A protein surface that mixes lysines, exposed backbone and a few nonpolar side chains poses an awkward chemical problem: its polar groups are already well served by water, and a binder must compensate for each one it buries. The target here, a hemagglutinin from Gammaproteobacteria (possibly a single domain of it), presented such a surface to an antibody Fv. All structures and binding outcomes described here were computed rather than measured.

Target sequence: MKEFLTQPGFGAQIKNSTQKTSQIYQGQSVYKANNNIGQVIKKGDQLYLDGQHKNHLEVFDNKGKFKAVLNLDGTVNQPKTDAAKGRKL

Starting Fv: VH: QVQLVQSGAEVKKPGSSVKVSCKASGGTLSNYNIHWVRQAPGQGLEWMGIIDVTKDHPYYNQRFKGRVTITADESTSTAYMELSSLRSEDTAVYYCARVDLRIEDEIFFDVWGQGTLVTVSS VL: DIVMTQTPLSLSVTPGQPASISCRSSQSLLDNRGKNLLHWYLQKPGQSPQLLIYEASNRFSGVPDRFSGSGSGTDFTLKISRVEAEDVGVYYCMQTDEVPFTFGQGTKLEIK

This is the structural model for those sequences.
């Protein structure tokens, strides 16, 4: 996560618009969005960096319901989004 | 104000299991993450895992390879840590500790239980 | 895992003299808002650990002002401006930046 947050572009957007929470999911810290980020992430949404490959973000709403998987450039990863349906944070 | 009160000391045989309780007094667990930390005699502190009491989401230090199970009962304000397949090196004082979720960006232990000595001897 | 290294591992101090304990992490403990997720605990003989300093430099409620913390990123220091007999015990630094949370080895403080 920290390496991603130092990158320009989407990494910088996430760095500036989220806060680290005390919640741990699949070995990763969960971050909370303080404002909307792009078209997918809304204020209060929760996200974490995939712990295994560290190449995508999983996004959940403020109640922990799965929303989408994003690539590290901010675009939707549709195959991983479809595969992750029904996950709960 | 809030205190974490743990169950009493236990003596166990190798291969058995132990379940330690941690009860919140003067409050509830609904706004806390509960962590478990152990300390072998004369040794340092070792983090074992966490539970988000409200979401019932535990996460375990991989060092324990599925021997640890952390649960919570919100109705009794009690968290539990169970360690299975006990070995002599599991002899330690086991602590519960809290992170207060009411302060969203604070990630540290502000309250600790009194500790529970678990002795594993053949 | 983040490795936490404390120095010294043992410290013997004349009452009224200052003490300093170093903690070094194998990677930066700064979060995305610039907070250092490094905390200091004291374990007095026969007791549970107690929080002294949170987020590198903030004294916890009820902690005497002779305790201070400093540092950022990977290098942190706990200072006691004037050691008292009640300060004996083992001091631990702990990181909460990523799981598993990890502690330094501890620094045993004794009175000379």
């Amino acid at each position: 996560m920290k390496e991603f947050l130092t990158q320009p572009g989407f990494g910088a957007q996430i760095k500036n618009s989220t806060q680290k929470t005390s919640q741990i999911y699949q070995g990763q810290s969960v971050y909370k969005a303080n404002n909307n980020i792009g078209q997918v992430i809304k204020k209060g949404d929760q996200l974490y960096l995939d712990g295994q490959h560290k190449n995508h973000l999983e996004v959940f709403d403020n109640k922990g319901k799965f929303k989408a998987v994003l690539n590290l450039d901010g675009t939707v990863n549709q195959p991983k989004t479809d595969a992750a349906k029904g996950r709960k944070l | 104000q809030v205190q974490l009160v743990q169950s009493g000391a236990e003596v166990k045989k190798p291969g058995s299991s132990v379940k330690v309780s941690c009860k919140a007094s003067g409050g509830t667990l609904s706004n806390y993450n509960i962590h478990w930390v152990r300390q072998a005699p004369g040794q340092g502190l070792e983090w074992m895992g966490i539970i988000d009491v409200t979401k019932d989401h535990p996460y375990y230090n991989q060092r324990f390879k599925g021997r640890v199970t952390i649960t919570a009962d919100e109705s009794t304000s009690t968290a539990y840590m169970e360690l299975s397949s006990l070995r002599s090196e599991d002899t330690a004082v086991y602590y519960c500790a809290r992170v207060d979720l009411r302060i969203e960006d604070e990630i540290f232990f502000d309250v600790w239980g009194q500790g529970t000595l678990v002795t594993v001897s053949s | 895992d983040i490795v936490m290294t404390q120095t010294p591992l043992s410290l013997s101090v004349t009452p009224g003299q200052p003490a300093s304990i170093s903690c070094r992490s194998s990677q930066s403990l700064l979060d995305n808002r610039g907070k250092n997720l490094l905390h200091w605990y004291l374990q007095k003989p026969g007791q549970s650990p107690q929080l002294l300093i949170y987020e590198a430099s903030n004294r916890f409620s009820g902690v005497p002002d002779r305790f201070s913390g400093s540092g950022s990123g990977t290098d942190f220091t706990l200072k006691i401006s004037r050691v008292e007999a009640e300060d004996v015990g083992v001091y631990y630094c702990m990181q909460t930046d990523e799981v598993p949370f990890t502690f330094g080895q501890g620094t045993k403080l004794e009175i000379k």

Residues were numbered sequentially along each chain, not by an antibody convention. In the starting model, the light chain met target K2, K20 and their surroundings, while the heavy chain lay mainly along the target loop from T21 to G27. Each mutant was made from, and compared with, the baseline, meaning the best design up to that point.

Light-chain N32G removed a CDR-L1 asparagine that rested against target L5, K15 and Y31 and hydrogen-bonded to T18 and the backbone of K15 and T18. The mutant scored far below the baseline, and no reliable binding arrangement was predicted. Glycine has no side chain to supply those bonds, and its flexibility may also have loosened the loop.

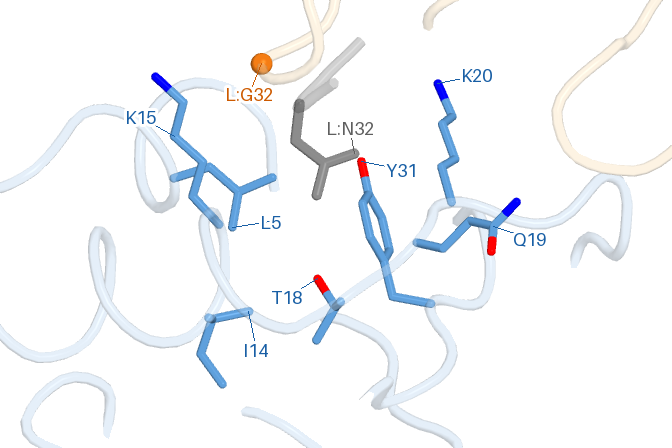
Light-chain N32G near target K15, T18 and Y31, with the old side chain in gray, the new residue in orange and target residues in blue. Only one of the repeated predictions is pictured each time, with dashes for its possible hydrogen bonds; some don't hold up in repeat predictions, and the text doesn't count them.

In CDR-H3, heavy-chain E104M replaced a glutamate that formed a salt bridge with target K32. It scored about level with the baseline. Methionine found no lasting partner, and a hydrogen bond to target Q23 passed from heavy-chain K55 to D52. The salt bridge apparently contributed little, as is common for ion pairs exposed to water.

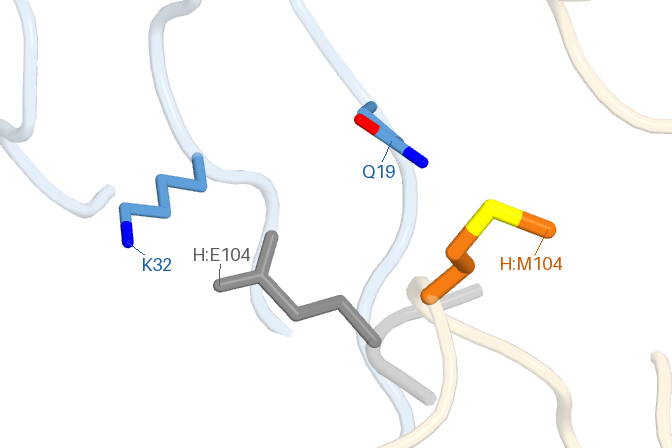
Heavy-chain E104M with target Q19 and K32.

Heavy-chain H57, in CDR-H2, lay against target L89. The H57F mutant scored much the same as the baseline. Phenylalanine kept that contact and also reached target Y25, suggesting that either ring fitted and that the extra packing was worth little.

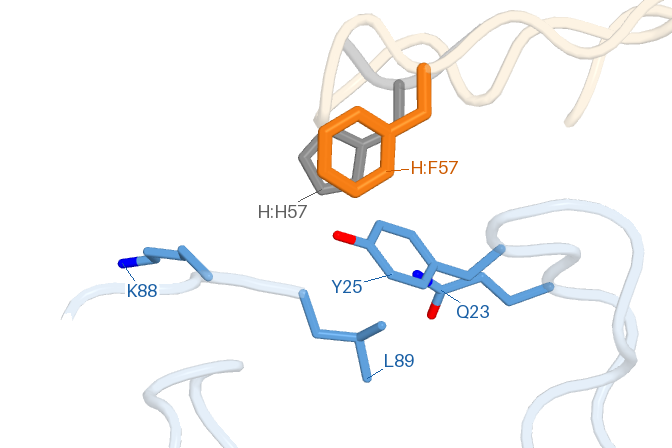
Heavy-chain H57F with target Q23, Y25, K88 and L89.

Light-chain D97Q put a neutral amide in place of a CDR-L3 aspartate that formed salt bridges with target K2 and K20 and hydrogen-bonded to K20 through its own backbone. This mutant scored far below the baseline and could not be placed on the target with confidence. Loss of the negative charge between the lysines was the likely cause, although glutamine's greater length may have contributed.

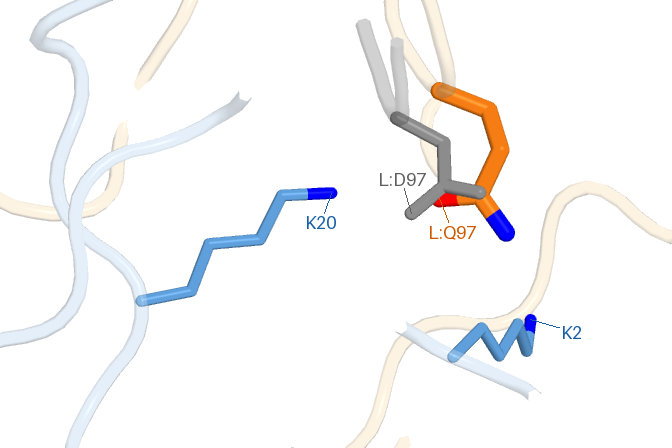
Light-chain D97Q with target K2 and K20.

Light-chain S28P altered a CDR-L1 residue whose backbone hydrogen-bonded to target K2. The score hardly moved. Proline preserved the bond, presumably because it still offered a backbone carbonyl to the lysine.

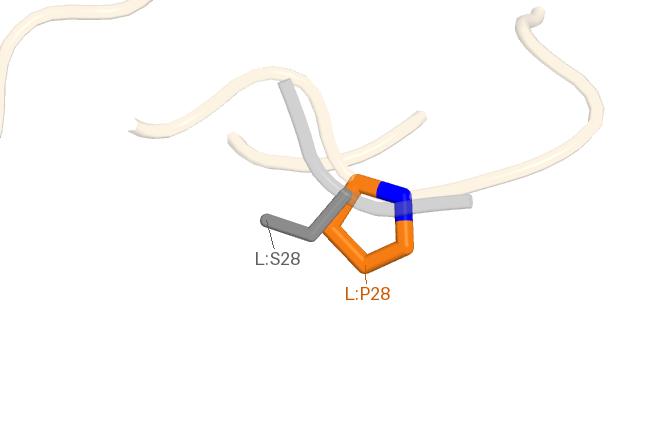
Light-chain S28P, with no target residue near enough to be drawn.

Heavy-chain D105T changed a CDR-H3 aspartate that only grazed target K20. It scored above the baseline and was carried forward. Threonine settled against target Q19, and neighboring heavy-chain E104 gained a backbone-to-backbone hydrogen bond with target S22. A small, neutral, branched side chain may have seated the loop better than a charge without a close partner.

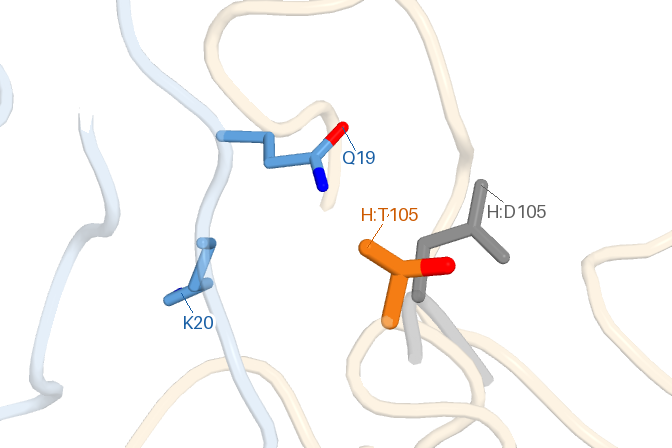
Heavy-chain D105T with target Q19 and K20.

Also in CDR-H3, heavy-chain V99Y enlarged a residue that had only marginal contact with target S22. The mutant scored on a par with the new baseline. Tyrosine pressed against S22 and bonded to its backbone, light-chain N32 and R33 bonded to the backbone of target K20, and light-chain F101 reached target I24. However, the contacts gained with D105T disappeared, as did that between heavy-chain I107 and target T21, so gains and losses plausibly canceled.

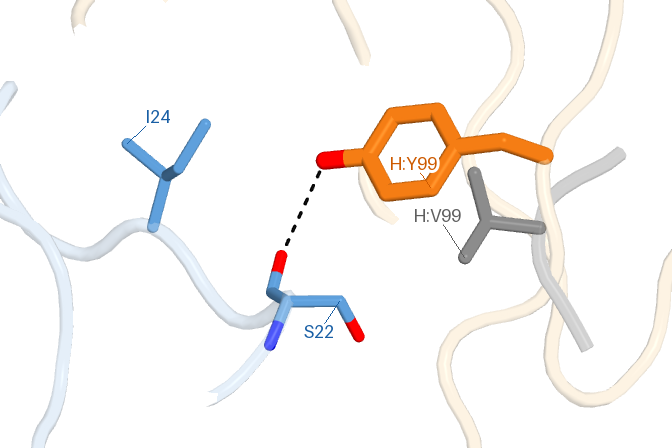
Heavy-chain V99Y with target S22 and I24.

Heavy-chain T105H exchanged the threonine lying against target Q19 for an imidazole ring. It scored below the baseline. Histidine still touched Q19 and added a hydrogen bond to the backbone of target K20, but the backbone bond between heavy-chain E104 and target S22 was lost. The way this residue positioned the loop seemed to matter more than its own contacts.

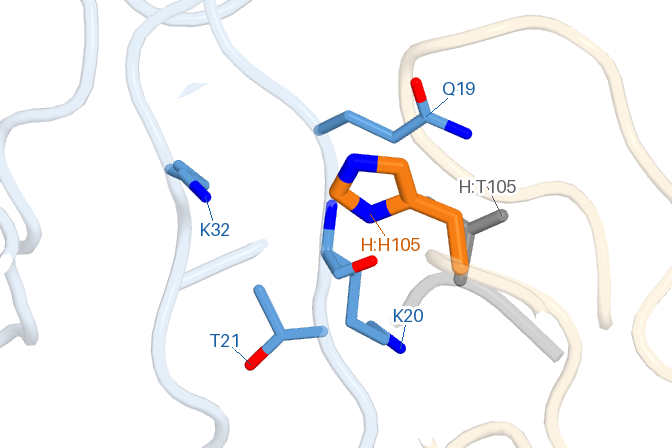
Heavy-chain T105H with target Q19, K20, T21 and K32.

Light-chain L30V shortened a CDR-L1 residue that used its backbone to hydrogen-bond to target K2. The mutant scored neither clearly above nor below the baseline. The bond survived, as expected of a contact that did not involve the side chain.

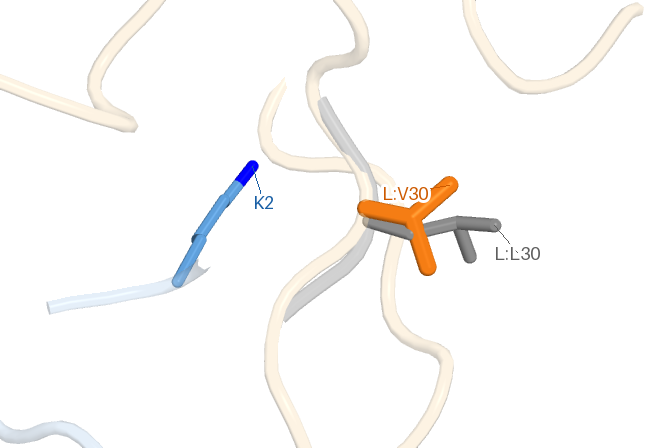
Light-chain L30V with target K2.

In CDR-H2, heavy-chain D52 scarcely reached target Q23. Making it hydrophobic with D52L left the score essentially unchanged. Leucine did pack against Q23, but a nonpolar contact with a flexible, polar side chain probably offered little.

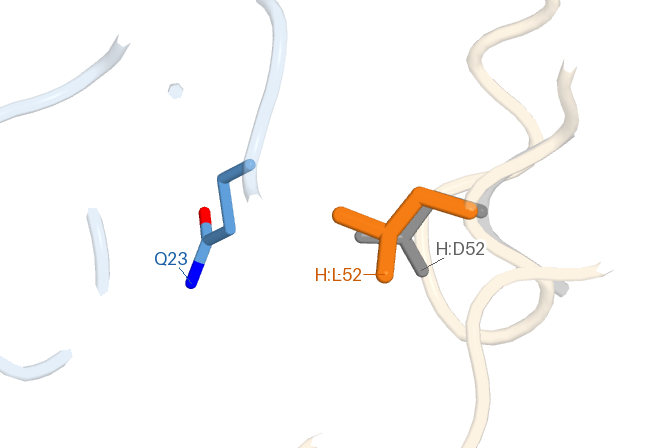
Heavy-chain D52L with target Q23.

Heavy-chain D52N neutralized the same aspartate at the fringe of target Q23 while preserving its shape. It scored about even with the baseline, and asparagine made no persistent target contact. Since acid, amide and hydrocarbon fared alike, this position appeared to bear little of the interface.

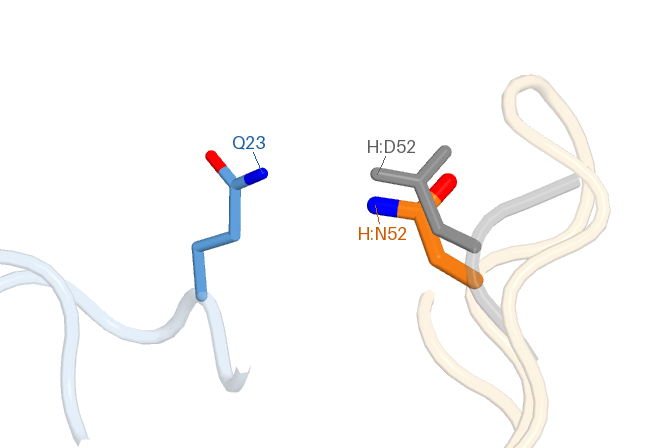
Heavy-chain D52N with target Q23.

Light-chain N32R introduced a long, positive side chain where asparagine now touched target L5 and Y31 and retained its hydrogen bonds to K15 and T18. The mutant scored far below the baseline, with no dependable model of the complex. Arginine was probably too large to reproduce the short amide's bonding geometry, and nearby target lysines may have repelled it.

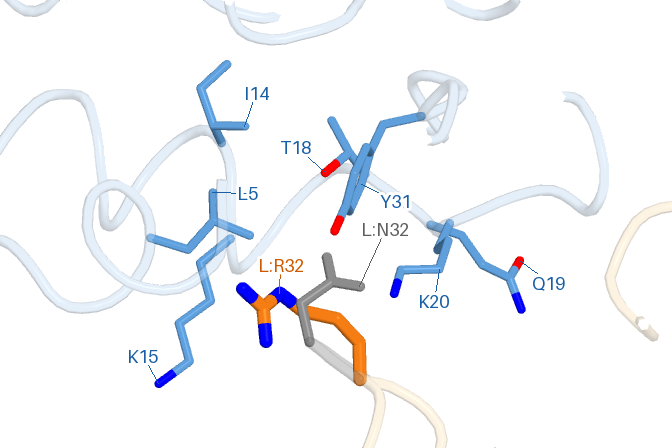
Light-chain N32R among target residues including L5, K15, T18 and Y31.

Light-chain N32G was then made in the baseline carrying heavy-chain D105T, removing the same contacts with target L5, K15, T18 and Y31. Again it scored far below, and again its placement was uncertain. The failure of both a smaller and a larger residue pointed to a need for asparagine's particular size and hydrogen bonding.

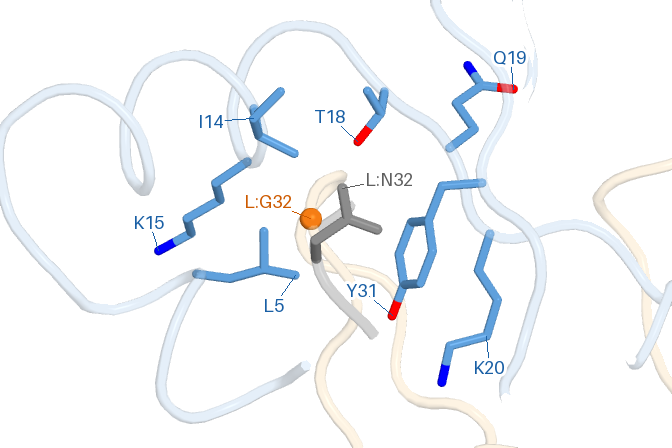
Light-chain N32G among target residues including L5, K15, T18 and Y31.

Light-chain D97E lengthened the acid paired with target K2 and K20 by one methylene. It scored below the baseline. Glutamate retained the salt bridges and the backbone hydrogen bond and added packing against K2, while light-chain N32 regained contact with target K15, so the contacts did not explain the drop. Taken with the larger loss for D97Q, the result suggested that charge mattered most and that the shorter acid fitted with less strain.

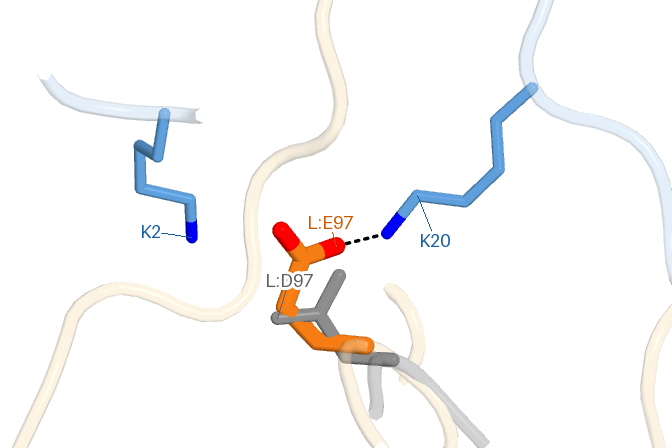
Light-chain D97E with target K2 and K20.

Light-chain L37D placed an acid in CDR-L1 where leucine had leaned against target K20. The mutant scored above the baseline and replaced it. Aspartate formed a salt bridge with K20, joining light-chain D97 at that lysine, and this charge pairing was the likely source of the gain. The heavy chain also adjusted: I50 met target I24, L101 met target S22, and the I103 backbone bonded to S22, while T105 lost target Q19 and I107 lost target T21.

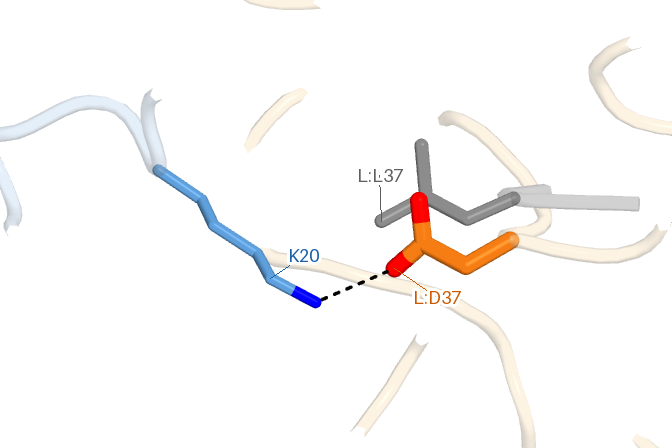
Light-chain L37D with target K20.

Heavy-chain I103R replaced the CDR-H3 isoleucine whose backbone now hydrogen-bonded to target S22. Scoring above the baseline, it was carried forward. Arginine itself held no stable contact with the target, although light-chain F101 came to rest against target I24. These contacts offered no clear explanation, and an indirect effect on the loop's shape or solvation was only a possibility.

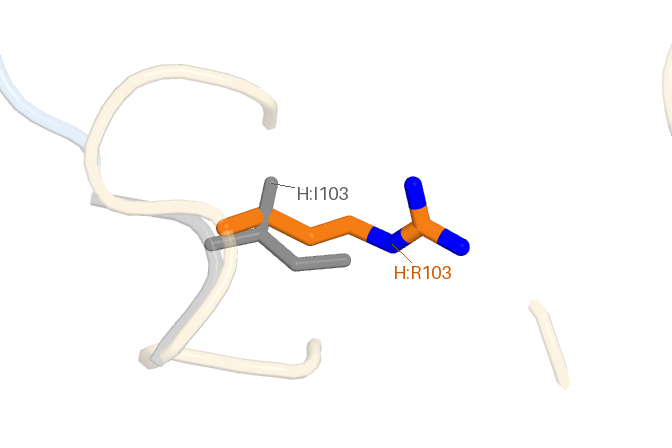
Heavy-chain I103R, with no target residue near enough to be drawn.

In CDR-L3, light-chain V99T swapped a methyl for a hydroxyl on a residue nestled against target I24 and G27. The mutant scored roughly level with the baseline. Threonine kept the packing and added a hydrogen bond to the G27 backbone, which may only have repaid the cost of taking the hydroxyl out of water.

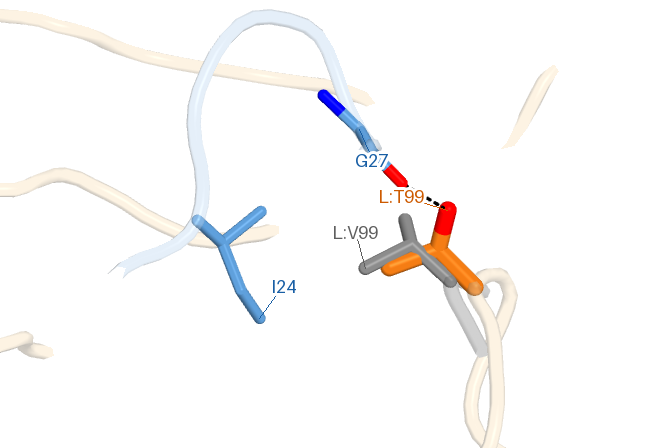
Light-chain V99T with target I24 and G27.

Heavy-chain E106L removed the charge from a CDR-H3 residue that just brushed target S22. It made no appreciable difference to the score. Leucine remained equally peripheral, which probably explained why the change in chemistry mattered so little.

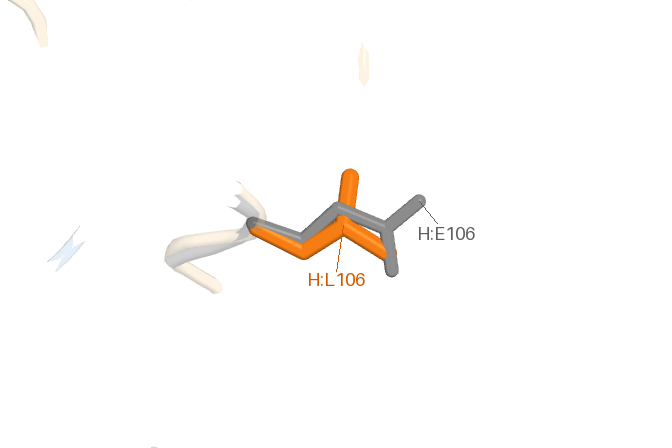
Heavy-chain E106L, with no target residue near enough to be drawn.

The best design overall combined heavy-chain I103R/D105T with light-chain L37D. It scored far above the starting Fv, and its interface was predicted with confidence.

Final Fv: VH: QVQLVQSGAEVKKPGSSVKVSCKASGGTLSNYNIHWVRQAPGQGLEWMGIIDVTKDHPYYNQRFKGRVTITADESTSTAYMELSSLRSEDTAVYYCARVDLRRETEIFFDVWGQGTLVTVSS VL: DIVMTQTPLSLSVTPGQPASISCRSSQSLLDNRGKNDLHWYLQKPGQSPQLLIYEASNRFSGVPDRFSGSGSGTDFTLKISRVEAEDVGVYYCMQTDEVPFTFGQGTKLEIK

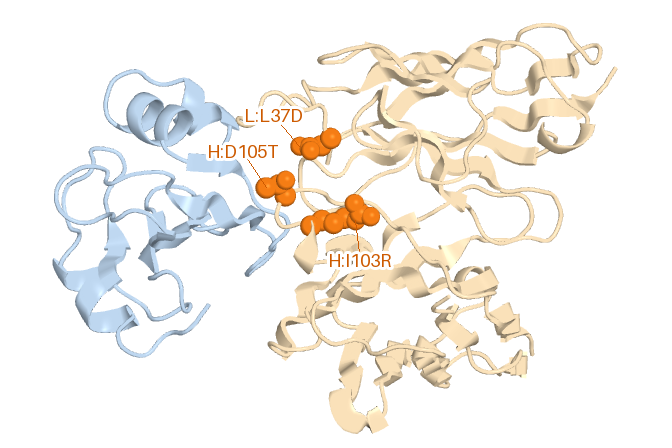
The final complex, with the target in pale blue, the Fv in pale orange and the side chains that differ from the start as orange spheres.

The predictions favored, above all, short polar side chains at particular light-chain positions. Position 32 called for asparagine, which in the final model bonded to target T18 and the backbone of K15, T18 and K20. Position 97 called for aspartate between target K2 and K20, and another aspartate at position 37 served K20 better than leucine did. Around this polar center, light-chain V99 and F101 and heavy-chain I50 covered target I24, and heavy-chain H57 and Y59 lay along target Y25 to G27, although most of these packing residues were never varied.

In CDR-H3, the predictions favored a small neutral threonine at heavy-chain 105 and arginine at 103, in a loop whose E104 backbone paired with that of target S22. They disfavored glycine or arginine at light-chain 32, a neutral or longer side chain at light-chain 97, and the bulkier histidine at heavy-chain 105. Extra contacts at heavy-chain 52, 57 and 99 or light-chain 99 did little for predicted binding, which appeared to depend more on matching the target's K2 and K20 with short acids and its exposed backbone with well-placed hydrogen bonds.